The starting design is an 84-residue helical minibinder that rests its first and third helices against a Uma2 family endonuclease from Methylococcaceae.

Target sequence: MRLTHFLSALVFGKAIVSVQNPLQLGDLSEPEPDFTLLKPNADFYCSRHPNANDVLLLIEVADSSLSFDQNQKLRLYATHNIPEYWLMNLNDPCVEIYRQPHGDCYGEKTALRVGDSITLSQLDQITINIADIL

Starting binder: SKEEREFENLAFSLLFTLNEMAQVVMKHGTKKRFDKLAKKFEGLYKKLDAMMKKGKFNAVITSKVKLGKELYKQVKAVFAKMQQ

Co-folded model of the target and the binder:
């Protein structure tokens, strides 16, 4: 809930904040990411589920960054060219940031912690202090 | 200032409420849920509009509040079509 409040104000006018809604990734996959920033859409995606081309940022929240399920999700998102993927680990508090999808992996990975900040790759006017989301 | 903080808090509540209305549309949610959010949006906007007429506040946040009113009209129109 607090992340949704923060993101809603931060990205207003630039993206729609989606929470645990179906995302159409190819014919066989329809995950429900914890949070997604979607491109603006005139009917708010009421007539179709968003697809990979609609995604500006995808965020998963997890207890551990090393689970088999999280590895499967990372490969799924990279395979469908999700441009920026964040894995938030609330227990070892950090955000793993994945960029440059290539095949079933990401070419860039950065782990950020409280005290760090990051500018979104698909919304370059938006900078987030990690302290505000962990 | 105290007034600037109040303006910010009300504005962020407005923008969050609008995002929640978009989620109701996206999820094909209930009219009851949508109408409660719409009433909340209108109450927040009434307060913000009155404040903007009496003073000047952060320009970026003010622009988002004004854009929010326009997007509110759009989300209501979309939801109304879904109810047909």
């Amino acid at each position: 809930m607090r992340l949704t409040h923060f993101l809603s104000a931060l990205v207003f006018g630039k993206a729609i904040v989606s929470v645990q809604n179906p995302l159409q990734l190819g014919d066989l996959s329809e995950p429900e990411p914890d949070f997604t920033l979607l491109k603006p859409n005139a009917d708010f995606y009421c007539s179709r589920h968003p697809n990979a081309n609609d995604v500006l940022l995808l965020i998963e929240v997890a207890d551990s960054s090393l689970s088999f399920d999280q590895n499967q999700k990372l490969r799924l998102y990279a395979t469908h060219n999700i441009p920026e993927y964040w894995l938030m680990n609330l227990n070892d508090p950090c955000v793993e940031i994945y960029r440059q999808p290539h095949g079933d992996c990401y070419g860039e990975k950065t782990a950020l912690r409280v005290g760090d900040s990051i500018t979104l790759s698909q919304l370059d006017q938006i900078t987030i202090n990690i302290a505000d989301i962990l | 200032s105290k007034e600037e903080r109040e303006f910010e808090n009300l504005a962020f509540s407005l923008l969050f409420t609008l995002n929640e209305m978009a989620q109701v549309v996206m999820k094909h949610g209930t009219k009851k849920r949508f109408d409660k959010l719409a009433k909340k949006f209108e109450g927040l906007y009434k307060k913000l509009d009155a404040m903007m007429k009496k003073g000047k506040f952060n320009a970026v946040i003010t622009s988002k509040v004004k854009l929010g009113k326009e997007l509110y009209k759009q989300v209501k129109a979309v939801f109304a079509k879904m109810q047909q």

Helix 1 runs from the target's Met1 and His5, past its Val17 to Val19 strand, to its Phe44 and Tyr45. Helix 3 helps enclose target Phe12 and follows the target loop from Ala42 to Cys46. All structures here are computed, and each edit's effect is inferred from the predicted interface rather than measured. Below, residues belong to the binder unless assigned to the target.

## Round 1: Phe16 and Lys64

Phe16 lies against target Met1, Thr4 and His5, while Lys64 hydrogen-bonds to the target's Ala9 backbone and touches its Phe12. Do methionine in place of Phe16 and arginine in place of Lys64 weaken predicted binding?

Yes, they do. Met16 shifts to target His5, Ser8 and Ala9, and positions 19, 23 and 64 lose hydrogen bonds to the target backbone. Either edit could be responsible, and neither is kept.

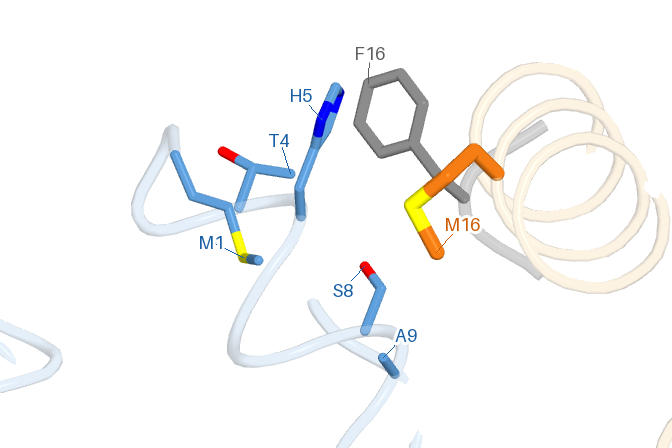
Methionine (orange) in place of Phe16 (gray), with target Met1, Thr4, His5, Ser8 and Ala9 in blue. Here and below, any dashes link polar atoms that lie close in one sampled model; the discussion ignores those that don't recur across predictions.

## Round 2: Phe16

With only glutamine in place of Phe16, the ring covering target Met1, Thr4 and His5, is modelled binding better, worse or the same?

Worse, so the starting design remains the running best. Gln16 reaches only target His5, and Asn19 loses its hydrogen bond to target Val17. A flexible polar chain probably covers this patch less well than a broad ring.

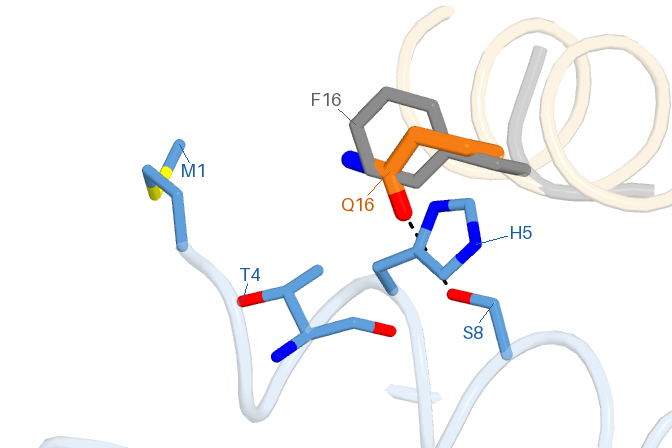
Glutamine in place of Phe16, with target Met1, Thr4, His5 and Ser8.

## Round 3: Ser13

Ser13, on helix 1, has no lasting contact with the target. Does aspartate in place of Ser13 gain or lose predicted affinity?

It gains affinity in the model and joins the running best. Asp13 hydrogen-bonds to target His5, although Phe16 slips off target Met1. The carboxylate likely reaches a partner that serine is too short to hold.

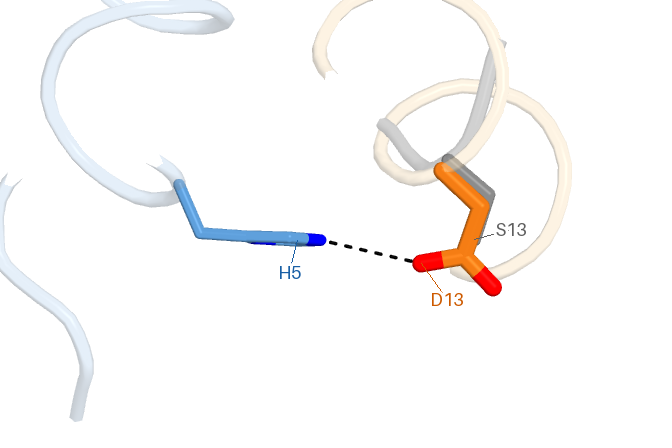
Aspartate in place of Ser13, with target His5.

## Round 4: Glu20 and Ala22

On helix 1, Glu20 grazes target Thr4 and Ala22 sits against target Phe44. Is complex formation predicted to be favored or disfavored by lysine in place of Glu20 and tryptophan in place of Ala22?

Strongly disfavored, and both are dropped. Lys20 finds no stable partner, Trp22 spans target Phe12, Ile16 and Phe44, and Met26 leaves target Asn21. The bulky ring may crowd the interface, though the charge reversal could also matter.

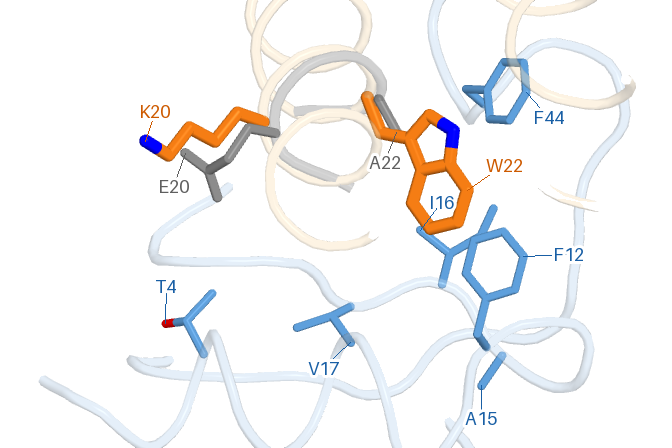
Lysine in place of Glu20 and tryptophan in place of Ala22, with target Thr4, Phe12, Ile16 and Phe44.

## Round 5: Val75

Val75, on helix 3, leans on target Phe44. Is binding expected to be weaker or stronger with isoleucine in place of Val75?

Neither, so valine stays. Ile75 meets the same ring, and Lys27 gains a hydrogen bond to target Asn21. The extra carbon seems to fit without adding much.

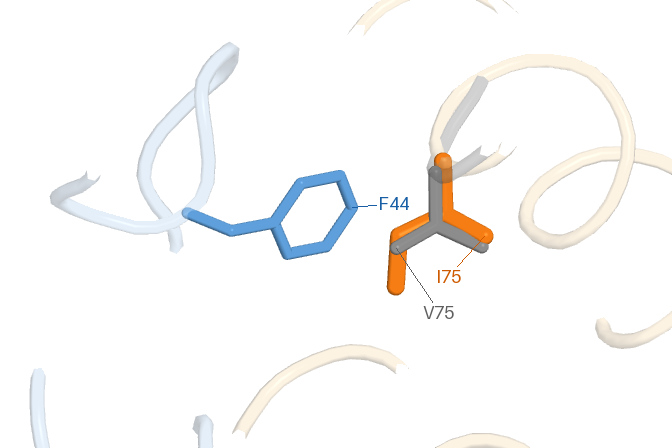
Isoleucine in place of Val75, with target Phe44.

## Round 6: Leu67 and Gln74

On helix 3, Leu67 contacts target Phe12, while Gln74 hydrogen-bonds to the target's Ala42 backbone and touches its Phe44. How is computed binding affected by methionine in place of Leu67 and tyrosine in place of Gln74?

Very negatively, and the pair is discarded. Both positions keep their partners, but Asn19 loses its hydrogen bond to target Val17. The local contacts do not explain so large a drop or single out either edit.

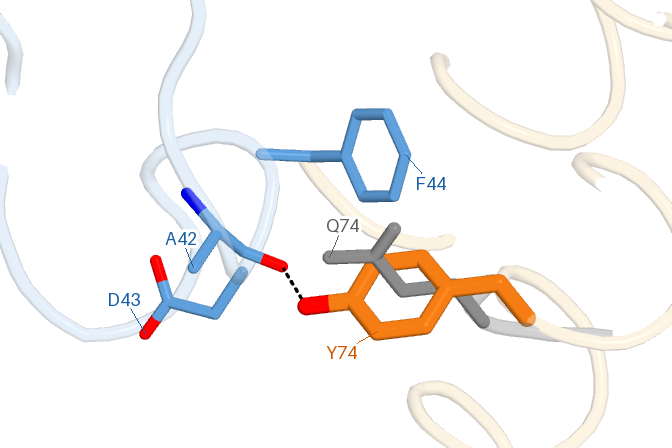
Tyrosine in place of Gln74, with target Ala42, Asp43 and Phe44.

## Round 7: Asn19 and Met26

On helix 1, Asn19 touches target Ser8 and Val17, hydrogen-bonding to the latter's backbone. Met26 nestles among target Ser18, Asn21, Leu38 and Tyr45. Do glutamine in place of Asn19 and isoleucine in place of Met26 weaken predicted binding?

Yes, severely, and neither is kept. The binder can no longer be placed reliably, so its contacts are unknown. A longer amide might miss the strand, or branched isoleucine might lack methionine's reach.

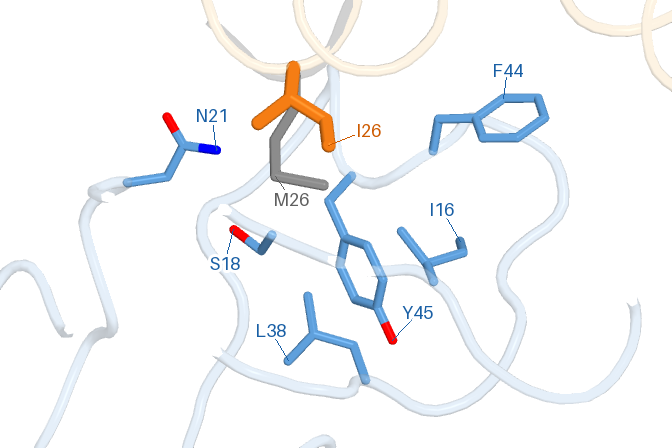
Isoleucine in place of Met26, with target Ser18, Asn21, Leu38 and Tyr45.

## Round 8: Gly68

Gly68, within helix 3, only brushes target Phe12. With alanine in place of Gly68, is modelled binding better than, worse than or the same as that of the running best?

Better, and the edit carries forward. Ala68 settles against target Phe12, and Val78 now reaches target Cys46. The methyl group plausibly fills a small gap, and alanine may also steady the helix.

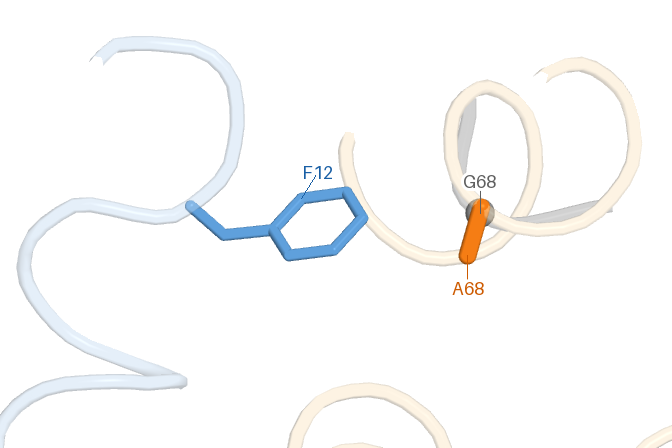
Alanine in place of Gly68, with target Phe12.

## Round 9: Lys27 and Tyr45

Lys27 rests on target Asn21, while the binder's own Tyr45, on helix 2, has no regular target partner. With arginine in place of Lys27 and phenylalanine in place of Tyr45, does the binder gain or lose predicted affinity?

It gains, and both edits enter the running best. Arg27 hydrogen-bonds to the target's Asn21 and Val19 backbone, Phe16 regains target Met1, and Phe45 stays off the interface. Arginine's branched hydrogen-bond donor group is a plausible cause, but neither edit is tested alone.

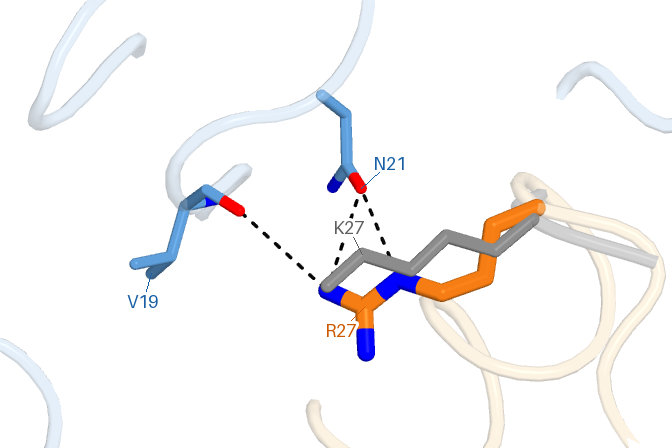
Arginine in place of Lys27, with target Val19 and Asn21.

## Round 10: Gln74

Gln74 still bonds to the target's Ala42 backbone and lies against its Phe44. Does the model favor or disfavor complex formation with arginine in place of Gln74?

Neither, and glutamine stays. Arg74 keeps the contact with target Phe44 but gives up the hydrogen bond, suggesting that this bond is dispensable.

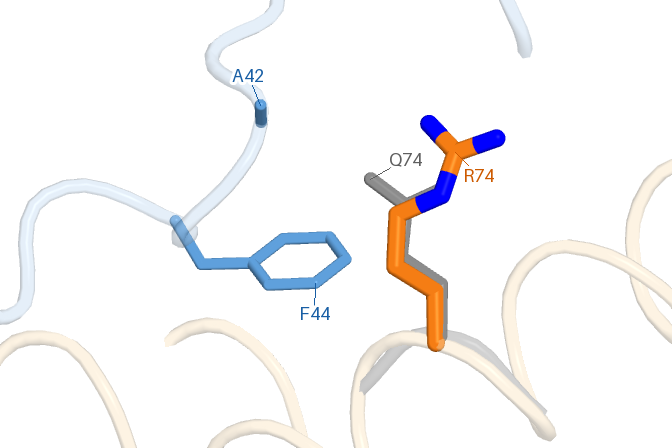
Arginine in place of Gln74, with target Ala42 and Phe44.

## Round 11: Gln74

Is predicted binding weaker or stronger with methionine in place of Gln74, the partner of target Ala42 and Phe44?

Weaker, so the edit is dropped. Like arginine, Met74 touches target Phe44 without the hydrogen bond, so that loss alone cannot explain the result. The position may prefer a polar tip, which glutamine and arginine share.

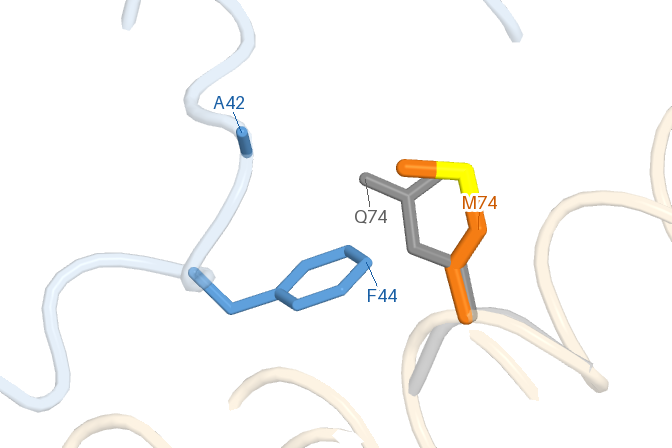
Methionine in place of Gln74, with target Ala42 and Phe44.

## Round 12: Asp13

Asp13 holds a hydrogen bond to target His5. How does histidine in place of Asp13 affect computed binding?

Very negatively, and aspartate stays. His13 merely skims target His5, and contacts with target Met1, Leu38 and Cys46 thin out elsewhere. This supports the idea that a compact, negatively charged acceptor suits the target's histidine.

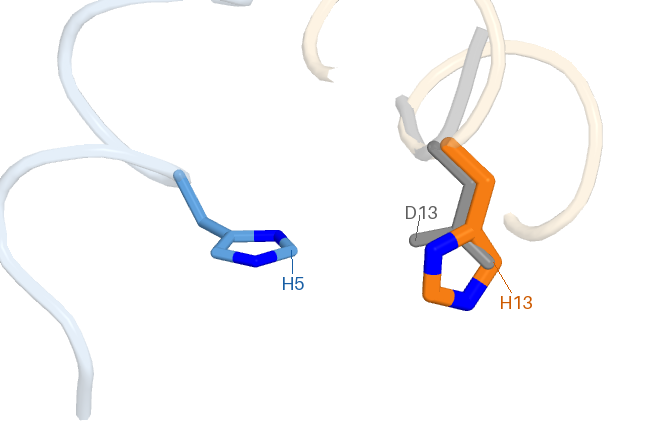
Histidine in place of Asp13, with target His5.

## Round 13: Val75

Val75 still abuts target Phe44. Is alanine in place of Val75 expected to weaken binding?

No, predicted binding looks about the same, and the running best stands. Ala75 still reaches that ring, although Val25 loses touch with target Cys46. A small nonpolar side chain appears sufficient here.

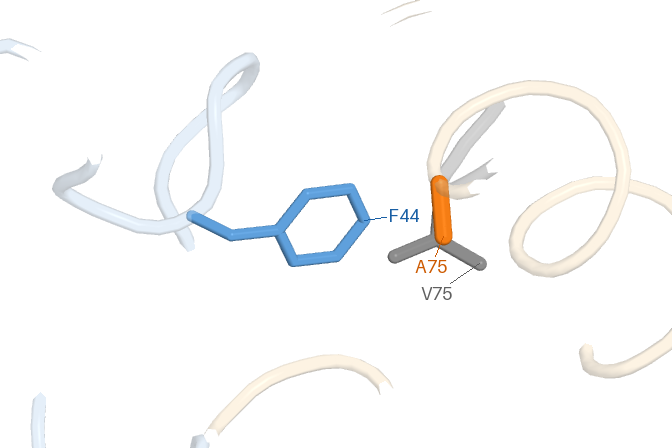
Alanine in place of Val75, with target Phe44.

## Round 14: Leu10

The binder's Leu10, on helix 1, makes no sustained target contact. Is modelled binding better, worse or the same with isoleucine in place of Leu10?

Much the same, so leucine remains. Ile10 finds no target partner either, and a conservative swap outside the interface probably changes little.

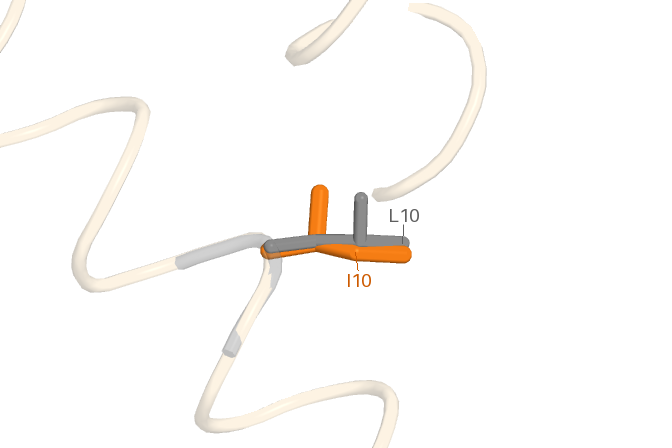
Isoleucine in place of binder Leu10, with no target residue near enough to draw.

## Round 15: Phe12

The binder's Phe12, on helix 1, lies over target Ala9. Does threonine in place of Phe12 gain or lose predicted affinity?

Neither, and the edit is not kept. Thr12 touches target His5 as well as Ala9, so an aromatic ring seems unnecessary at this position.

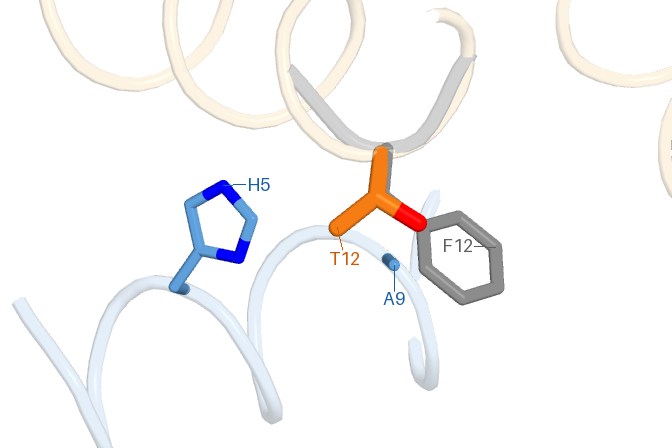
Threonine in place of binder Phe12, with target His5 and Ala9.

## Round 16: Val25 and Gln74

Val25, on helix 1, meets target Phe44 and Cys46, while Gln74 engages target Ala42 and Phe44. Is complex formation predicted to be favored or disfavored by isoleucine in place of Val25 and arginine in place of Gln74?

Neither, leaving the running best unchanged. Ile25 keeps valine's partners, and Arg74 again touches target Phe44 without the hydrogen bond. Since the arginine is neutral alone, isoleucine is probably tolerated too.

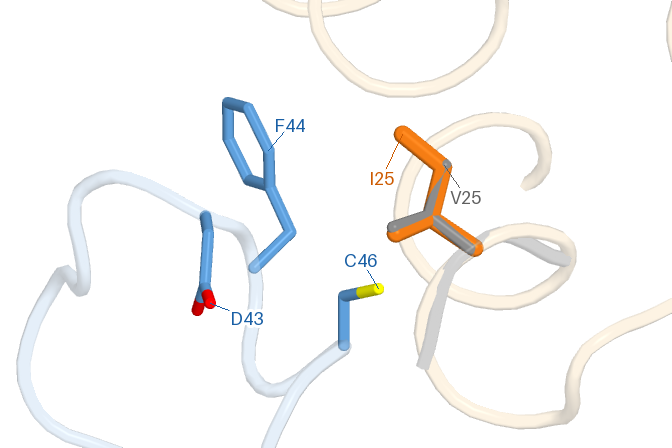
Isoleucine in place of Val25, with target Asp43, Phe44 and Cys46.

## Round 17: Val75

Val75 offers target Phe44 a nonpolar surface. Is computed binding weaker or stronger with glutamine in place of Val75?

Far weaker, so valine stays. Gln75 still touches the ring, but Ala22, Gln23 and Val25 lose contact with target Phe44, Ser18 and Cys46, respectively. With alanine and isoleucine both tolerated, the likely trouble is a longer, polar side chain unsettling a hydrophobic cluster.

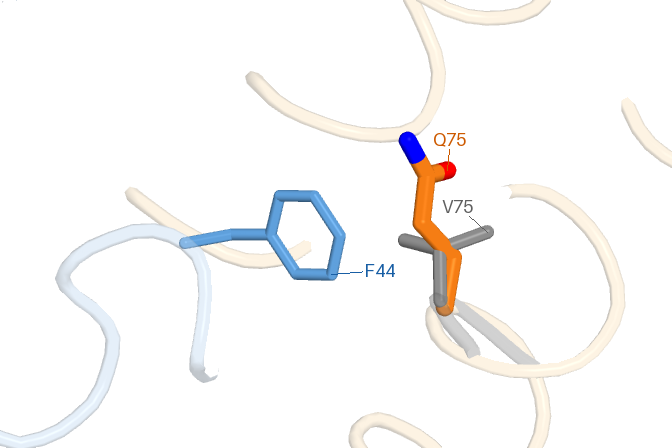
Glutamine in place of Val75, with target Phe44.

## What this target wants

The overall best design comes from round 9 and is predicted to bind far better than the start. It carries aspartate in place of Ser13, arginine in place of Lys27, phenylalanine in place of Tyr45 and alanine in place of Gly68.

Final binder: SKEEREFENLAFDLLFTLNEMAQVVMRHGTKKRFDKLAKKFEGLFKKLDAMMKKGKFNAVITSKVKLAKELYKQVKAVFAKMQQ

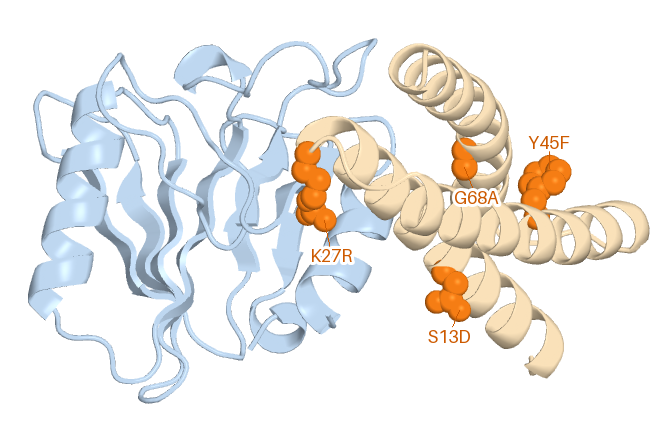
The final complex, with the target pale blue, the binder pale orange and the edited side chains as orange spheres.

On helix 1, the predictions favor aspartate at 13 for target His5, with phenylalanine at 16 covering the adjacent patch. Asn19, Gln23 and Arg27 supply hydrogen bonds along the target from Val17 to Asn21, with Met26 packed alongside, though Arg27's benefit is seen only together with Phe45.

The modelled interface also surrounds the target's aromatic rings with nonpolar side chains: Leu15, Leu18, Leu67, Ala68 and Leu71 for target Phe12, and Ala22, Val25, Val75 and Val78 for target Phe44. Position 74 does best with polar glutamine or arginine, while binder positions 10, 12 and 25 allow some variation.

The predictions argue against histidine at 13, glutamine at 16 or 75, and methionine at 74. They also disfavor Met16 with Arg64, Lys20 with Trp22, Met67 with Tyr74, and Gln19 with Ile26, although that evidence applies only to the pairs.